Biochemist: The target is the putative Se/S carrier protein-like domain-containing protein from Bacillota: MKEKQFGVITFKSTHYAIKGDLIFKEHNINYRTIPTPREITRSCGLAIKFDLEDTDLVRDIIEKNQLTVEGIFKLIKDDQGYKAEKLN

The starting nanobody, numbered sequentially along its chain, is: QVQLVESGGGLVQAGGSLRLSCAASESLSSFGAMGWFRQAPGPEREFVATIVIRLGFTYYRNSVKGRFTISRDNAKNTVYLQMNNMKPEDTAVYYCAASLGLSLKSEKKVDYWGQGTQVTVSS

Backbone model:
Amino acid sequence: MKEKQFGVITFKSTHYAIKGDLIFKEHNINYRTIPTPREITRSCGLAIKFDLEDTDLVRDIIEKNQLTVEGIFKLIKDDQGYKAEKLN
Amino acid sequence: QVQLVESGGGLVQAGGSLRLSCAASESLSSFGAMGWFRQAPGPEREFVATIVIRLGFTYYRNSVKGRFTISRDNAKNTVYLQMNNMKPEDTAVYYCAASLGLSLKSEKKVDYWGQGTQVTVSS
Repeated sequence: MKEKQFGVITFKSTHYAIKGDLIFKEHNINYRTIPTPREITRSCGLAIKFDLEDTDLVRDIIEKNQLTVEGIFKLIKDDQGYKAEKLN
Repeated sequence: QVQLVESGGGLVQAGGSLRLSCAASESLSSFGAMGWFRQAPGPEREFVATIVIRLGFTYYRNSVKGRFTISRDNAKNTVYLQMNNMKPEDTAVYYCAASLGLSLKSEKKVDYWGQGTQVTVSS
């Protein structure tokens, strides 16, 4: 990824990640299912990438659809690579 | 040929109110989101407010929360911005904007722009 910063949703299992992909597919926003960045996790290997400006929208979609997520993170690229910050 | 036409701009005293309207040339359901941006003297248009048409979610620039309210009338294909307790720093050209997607907090997400309406807040 060449982006300097983006958002990531993580899940406890592939089951929830697949549900997340189905939900976000229907909402016409810029998102992708990606391998979970190594900076974040030892849990499920699938995550959802989204634009940080959409964080509030993403949270509202998650809540409205009762989607179970493990966490929501901000990834920021600097000269040393990506660093992850958990968002609440 | 989508057209967005703003109205309701003008001069208002500090502390006063204005309501902007944006009439769309087609059903609001054609868009994922609609909203307002503004440009003060300077190069950048800044996000003010957006409404996600199908879901009704609203989002605001922090400096206008509690003072501005975005709303819509689907029957009239119109989106409104009610601006209360206005301040001199709200002075700008206000632009109606629409996106085919649900994301509308930056200029790069805008698919259609209105022509703009001047709002001036005097002290």

Structural biologist: Every structure and binding effect here is computed, not measured.

Biochemist: The first step is p.Arg54Gln in the binder's CDR2, where arginine grazes target Glu26 and His27. What happens?

Structural biologist: Computed binding is essentially unchanged, so arginine stays. Glutamine makes no lasting contact, suggesting that those light touches contribute little here.

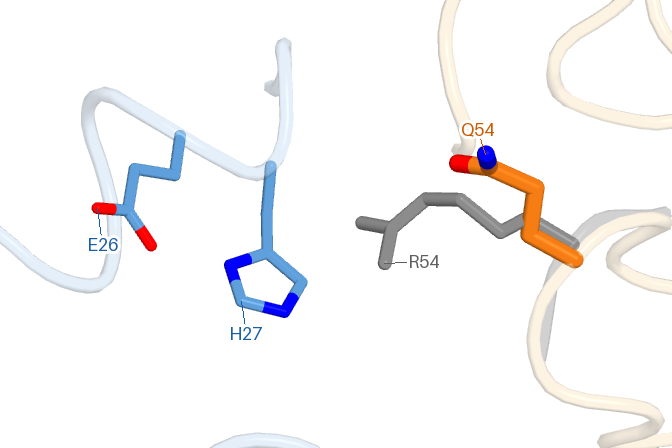
p.Arg54Gln near target Glu26 and His27, with the old side chain gray, the new one orange and target residues blue. In every panel, a dashed line is a polar contact in that particular model; the text counts only contacts that most of the models share.

Biochemist: And p.Leu102Asn in CDR3? Leucine rests against target His27 and shares a backbone hydrogen bond with Asn28.

Structural biologist: It outperforms the start in silico and is kept. Asparagine preserves that bond and adds one to target His27's backbone, so a polar amide may suit this loop better than leucine.

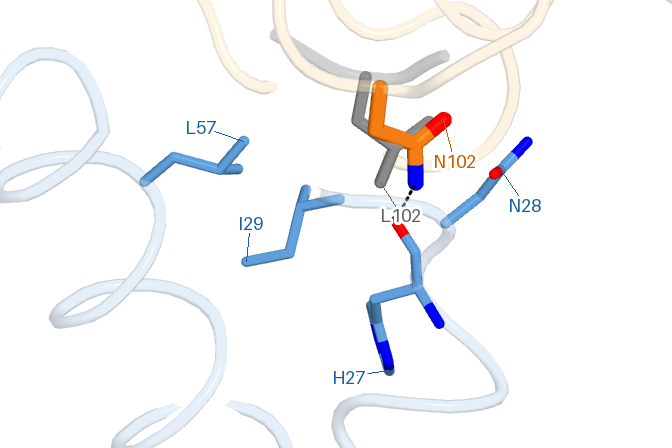
p.Leu102Asn with target His27, Asn28, Ile29 and Leu57.

Biochemist: Next come p.Leu55Glu, p.Asn102Gln and p.Glu107Thr. Leu55 now only brushes target His27, Asn102 makes those hydrogen bonds, and Glu107 has no regular partner.

Structural biologist: Computed binding goes up, and all three carry forward. Glu55 still brushes target His27, Gln102 trades the hydrogen bonds for packing against His27, and Thr107 stays free. These contacts don't explain the gain.

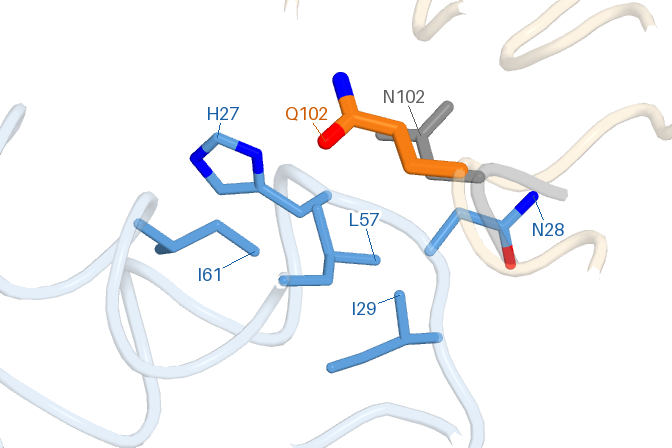
p.Asn102Gln with target His27, Asn28, Leu57 and Ile61.

Biochemist: What about p.Phe57Leu, p.Tyr59Gln and p.Lys108Pro? The binder's Phe57 lies against target Leu57, Asp60, Ile61 and Lys64. Tyr59 covers target Asp56, Leu57 and Asp60, hydrogen-bonding to Asp60, while Lys108 has no partner.

Structural biologist: The variant is far inferior by the score and is dropped. It cannot be placed reliably on the target. Losing both rings probably strips packing from the target's helix, though proline could also distort CDR3.

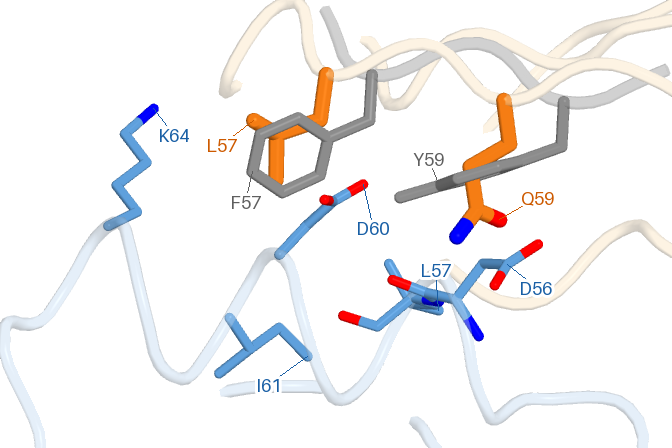
p.Phe57Leu and p.Tyr59Gln with target Asp56, Leu57, Asp60, Ile61 and Lys64.

Biochemist: How does p.Gln102Asn fare alone, replacing the glutamine that leans on target His27?

Structural biologist: It underperforms in silico, so glutamine stays. The hydrogen bonds to target His27 and Asn28 return, yet in this background they apparently don't outweigh what the longer side chain offers.

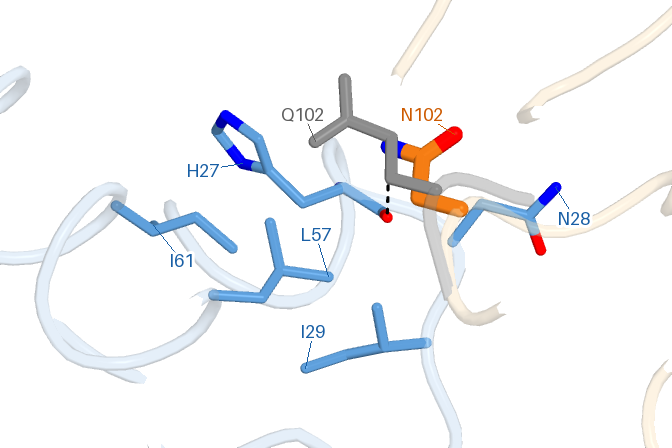
p.Gln102Asn with target His27, Asn28, Leu57 and Ile61.

Biochemist: Take p.Val52Ala, p.Phe57Ala and p.Gln102Ala. Val52 skims target Leu57, Phe57 lies on the helix, and Gln102 meets target His27.

Structural biologist: This is expected to reduce affinity sharply and is rejected. No dependable binding arrangement emerges. The alanines probably leave too little surface for packing, but their effects can't be separated.

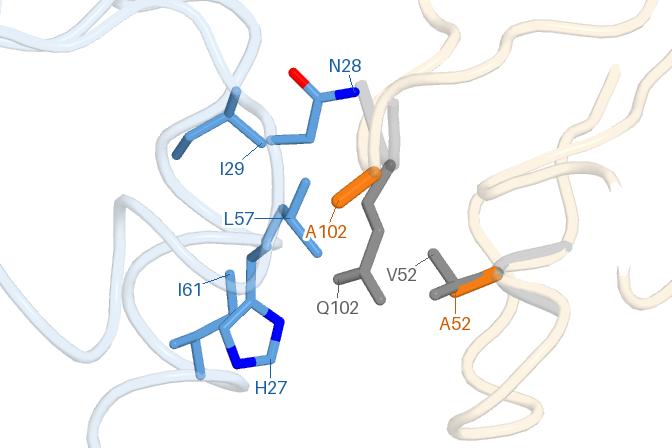
p.Gln102Ala and p.Val52Ala, laid onto the earlier design's pose, with target His27, Asn28 and Leu57.

Biochemist: And p.Phe57Met, p.Tyr59Phe and p.Leu100Pro? The aromatics cover the target's helix, and Leu100's backbone hydrogen-bonds to target Asn28.

Structural biologist: Computed binding falls steeply, the placement is uncertain, and none is kept. Each substitution removes something plausibly useful: a flat ring, the hydroxyl that can bond to target Asp60, or a backbone NH.

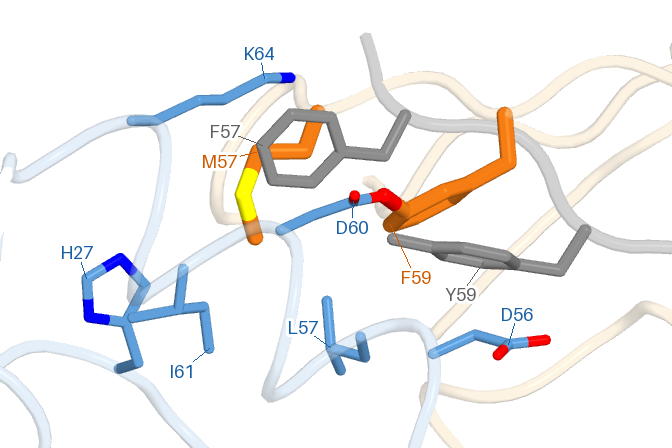
p.Phe57Met and p.Tyr59Phe with target Asp56, Leu57, Asp60 and Lys64.

Biochemist: Now p.Phe57Leu, p.Lys108Gln and p.Lys109Arg. Phe57 sits on the helix, Lys108 is free, and Lys109 forms salt bridges with target Asp51, Glu53 and Asp54.

Structural biologist: The set is predicted to diminish binding greatly and is discarded, with no trustworthy complex. Arginine keeps the charge, so I suspect the recurring loss of the binder's Phe57, although arginine's shape might also matter.

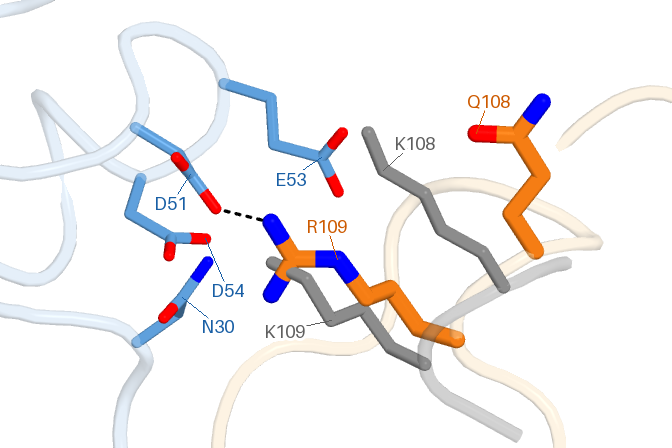
p.Lys109Arg and p.Lys108Gln with target Asn30, Asp51, Glu53 and Asp54.

Biochemist: What does p.Ser103Asp do? Serine hydrogen-bonds to target Asp54.

Structural biologist: It underperforms badly in silico, so serine stays. The binder finds no convincing position. Aspartate replaces a small hydrogen-bond donor with negative charge beside target Glu53 and Asp54, which probably repel it.

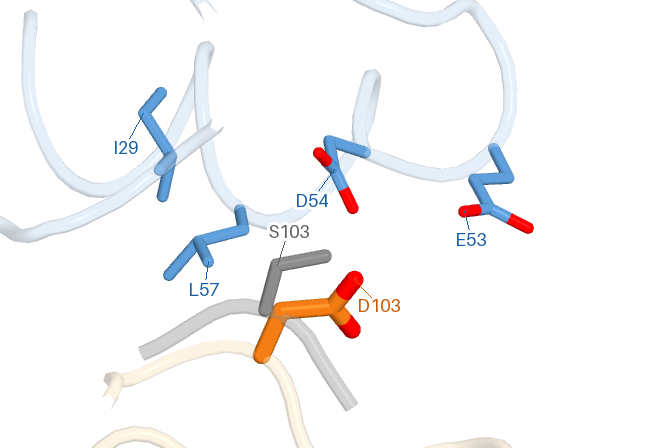
p.Ser103Asp with target Ile29, Glu53, Asp54 and Leu57.

Biochemist: Then p.Arg54Phe, p.Gln102Tyr and p.Lys108Ser? In the best design so far, Arg54 forms a salt bridge with target Glu26, Gln102 touches target His27, and Lys108 is unpaired.

Structural biologist: The result is far inferior by the score and is set aside. Phe54 and Ser108 find no partners. Tyr102 reaches target His27 and Leu57, while the binder's Phe57 loses that leucine. Crowding and the missing salt bridge may both contribute.

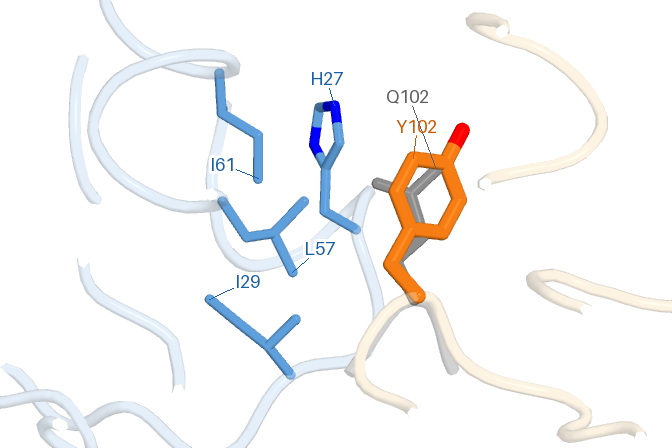
p.Gln102Tyr with target His27, Ile29, Leu57 and Ile61.

Biochemist: Consider p.Gln102Thr, p.Lys105Tyr and p.Ser106Lys. Gln102 contacts target His27, Lys105 pairs with target Asp56, and Ser106 hydrogen-bonds to target Glu53.

Structural biologist: Computed binding goes down heavily, and all are dropped. The complex is too uncertain to read contacts from. Perhaps a lysine at 106 cannot replace one positioned for target Asp56.

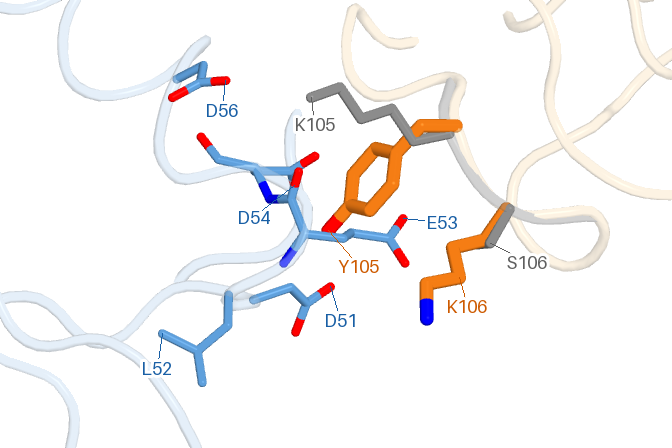
p.Lys105Tyr and p.Ser106Lys, laid onto the earlier design's pose, with target Glu53, Asp54 and Asp56.

Biochemist: What of p.Glu55Leu, p.Gly101Lys and p.Gln102Asn? Glu55 grazes target His27, Gly101 grazes target Asn28, and Gln102 rests on His27.

Structural biologist: Together they are predicted to boost binding, giving a new best design so far. Leu55 nestles against target His27 and Lys64, Lys101 and Asn102 press against Asn28, and Asn102 regains its hydrogen bonds. Elsewhere, the binder's Arg54 bonds to target Glu26's backbone, while Ser103 and the Lys105 backbone bond to target Glu53. Asparagine alone underperformed earlier, so the gain probably depends on its companions.

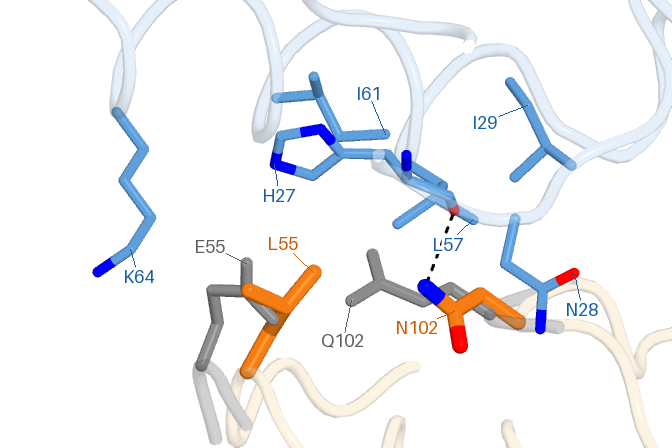
p.Gln102Asn and p.Glu55Leu with target His27, Asn28 and Lys64.

Biochemist: Next are p.Arg54Tyr, p.Phe57Trp and p.Asn102Asp. Arg54 bonds to target Glu26's backbone, Phe57 covers target Leu57, Asp60 and Lys64, and Asn102 engages target His27 and Asn28.

Structural biologist: This is expected to reduce affinity and isn't kept. Trp57 adds target Ile61, but Tyr54 has no partner and Leu55 slips off target His27. Asp102 holds Asn28 yet loses the bond to His27's backbone, plausibly because its side chain lacks a donor.

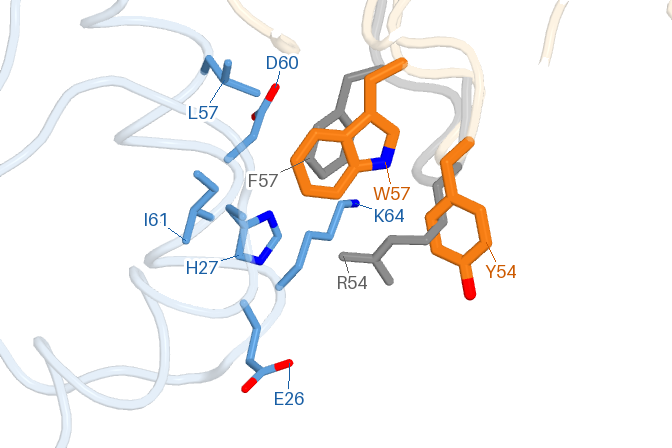
p.Phe57Trp and p.Arg54Tyr with target Glu26, His27, Leu57, Ile61 and Lys64.

Biochemist: And p.Leu100His, p.Lys101Leu and p.Lys109His? Leu100 and Lys101 contact target Asn28, while Lys109 bridges to target Asp51 and Asp54 and lies against Glu53.

Structural biologist: The variant is inferior by the score and is rejected. The Asn28 contacts survive, but His109 only skims the acidic residues, and binder positions 103, 105 and 106 lose hydrogen bonds to target Glu53. A shorter, mostly neutral histidine probably anchors this loop less well.

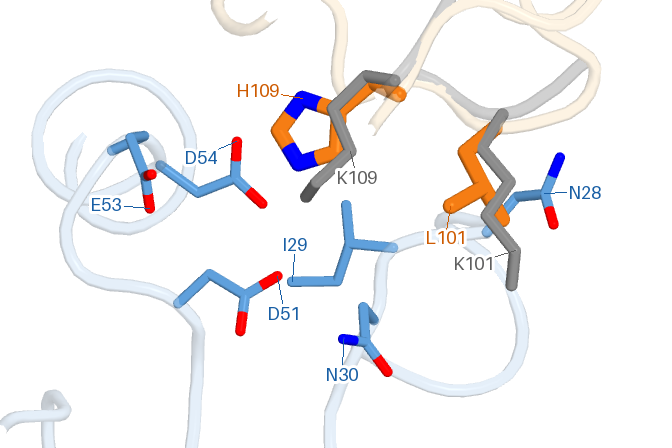
p.Lys109His and p.Lys101Leu with target Asn28, Asp51, Glu53 and Asp54.

Biochemist: How about p.Tyr59Ile, p.Ser103Tyr and p.Ser106Tyr? Tyr59 lies on the helix and bonds to target Asp60. Both serines bond to target Glu53, and Ser103 also to Asp54.

Structural biologist: Computed binding drops a long way, so none carries forward. No reliable complex forms in the model. Bulky rings may not fit where the serines sit, and isoleucine cannot supply tyrosine's hydrogen bond.

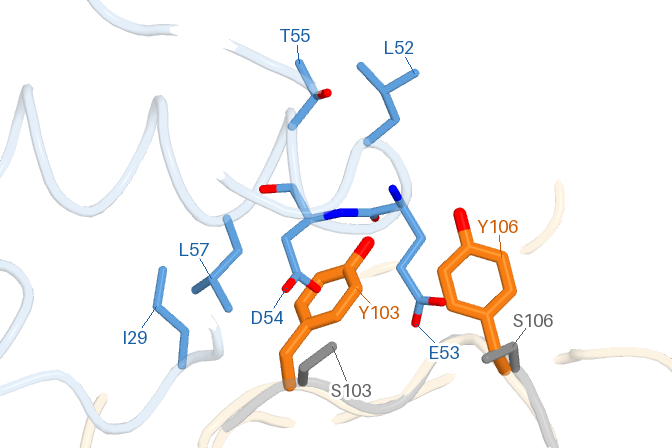
p.Ser103Tyr and p.Ser106Tyr, laid onto the earlier design's pose, with target Glu53, Asp54 and Leu57.

Biochemist: Then p.Tyr59Phe, p.Asn102Thr and p.Ser106Ala, whose current residues hydrogen-bond to target Asp60, the His27–Asn28 backbone and Glu53, respectively?

Structural biologist: They underperform by a wide margin in silico and are dropped, leaving the binder's position unresolved. The size changes are modest, which points to the lost hydroxyls and amide, without singling one out.

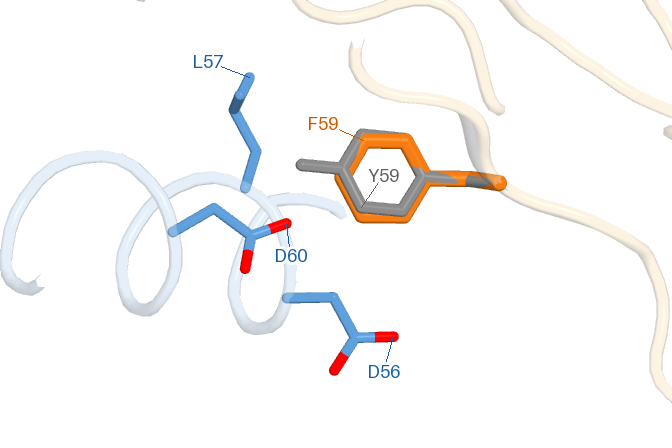
p.Tyr59Phe, laid onto the earlier design's pose, with target Asp56, Leu57 and Asp60.

Biochemist: What happens with p.Lys101Arg, p.Asn102Leu and p.Ser106Arg? Lys101 touches target Asn28, Asn102 bonds to target His27 and Asn28, and Ser106 to target Glu53.

Structural biologist: They are predicted to diminish binding severely and are discarded. Arg106 gains a salt bridge with target Glu53, but Arg101 merely grazes the Asn28 loop, and Leu102 touches His27 and Ile29 without hydrogen bonds. The binder's Arg54 and Lys105 also lose their hold on target Glu26 and Glu53. The added bridge apparently cannot compensate.

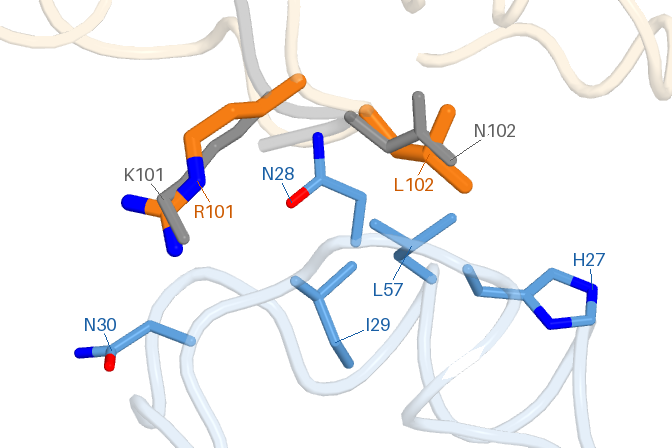
p.Asn102Leu and p.Lys101Arg with target His27, Asn28, Ile29 and Asn30.

Biochemist: And p.Leu55Ile, where leucine lies against target His27 and Lys64?

Structural biologist: Computed binding goes down, so leucine stays. Isoleucine only brushes those residues, and Ser103 loses its bond to target Glu53. Branching nearer the backbone probably fits less snugly.

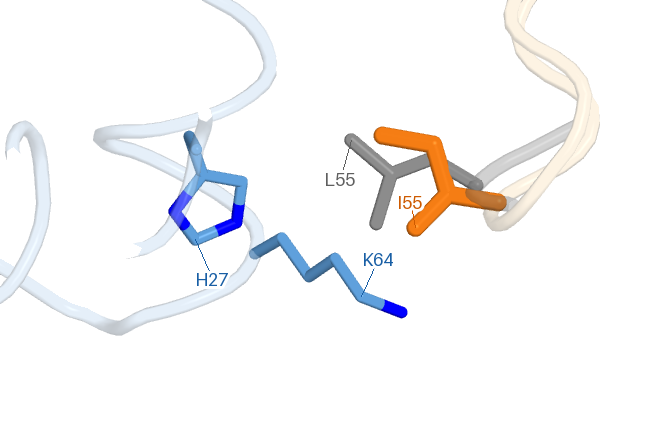
p.Leu55Ile with target His27 and Lys64.

Biochemist: What about p.Thr107Val, at a threonine without a regular target partner?

Structural biologist: It is about level by the score, and threonine stays. Valine is similarly shaped and also stays clear of the target, which likely explains the tie.

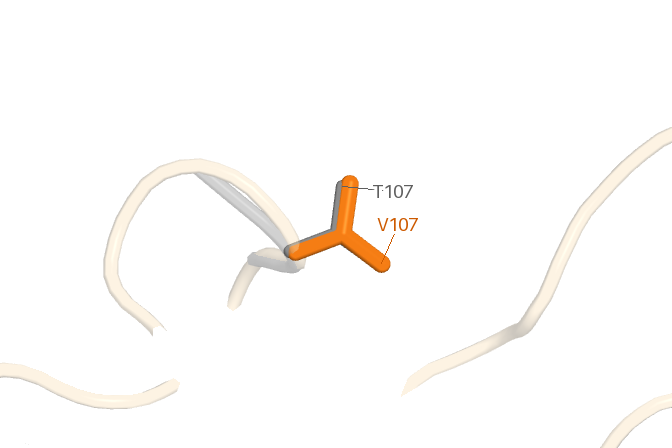
p.Thr107Val, with no target residue close enough to be drawn.

Biochemist: Which design comes out best overall?

Structural biologist: The one from the twelfth step, differing from the start by p.Gly101Lys, p.Leu102Asn and p.Glu107Thr. It is far superior by the score, with a confidently modelled interface: QVQLVESGGGLVQAGGSLRLSCAASESLSSFGAMGWFRQAPGPEREFVATIVIRLGFTYYRNSVKGRFTISRDNAKNTVYLQMNNMKPEDTAVYYCAASLKNSLKSTKKVDYWGQGTQVTVSS

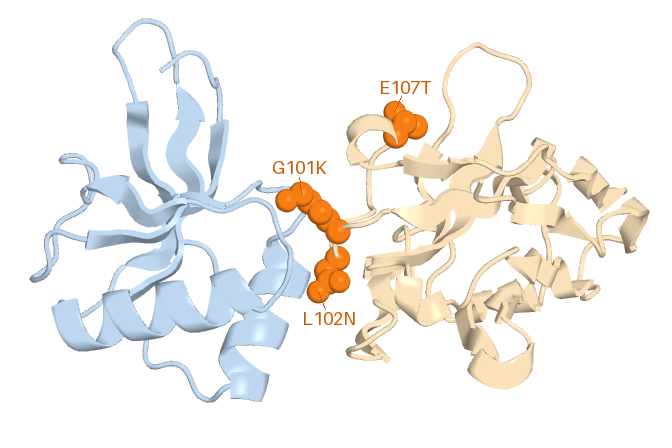
The final complex, target pale blue and binder pale orange, with side chains that differ from the start as orange spheres.

Biochemist: So what does this target want from a binder?

Structural biologist: The predictions favor aromatic binder residues Phe57 and Tyr59 against the helix spanning target Asp56 to Lys64, with tyrosine's hydroxyl reaching Asp60. Beside them, binder Leu55 fits target His27 and Lys64, and Arg54 reaches target Glu26.

Along target His27 and Asn28, they favor backbone hydrogen bonding from binder position 100, packing from Lys101, and an amide at 102, asparagine or glutamine depending on its surroundings. The target's acidic Asp51, Glu53, Asp54 and Asp56 suit small hydroxyl donors at binder positions 103 and 106 and lysines at 105 and 109.

The clearest things to avoid are aspartate at binder position 103 and isoleucine at 55, each tested alone. Replacing the aromatics, enlarging the serines or removing those lysines also looks unfavorable in the predictions, though that evidence comes only from combined substitutions.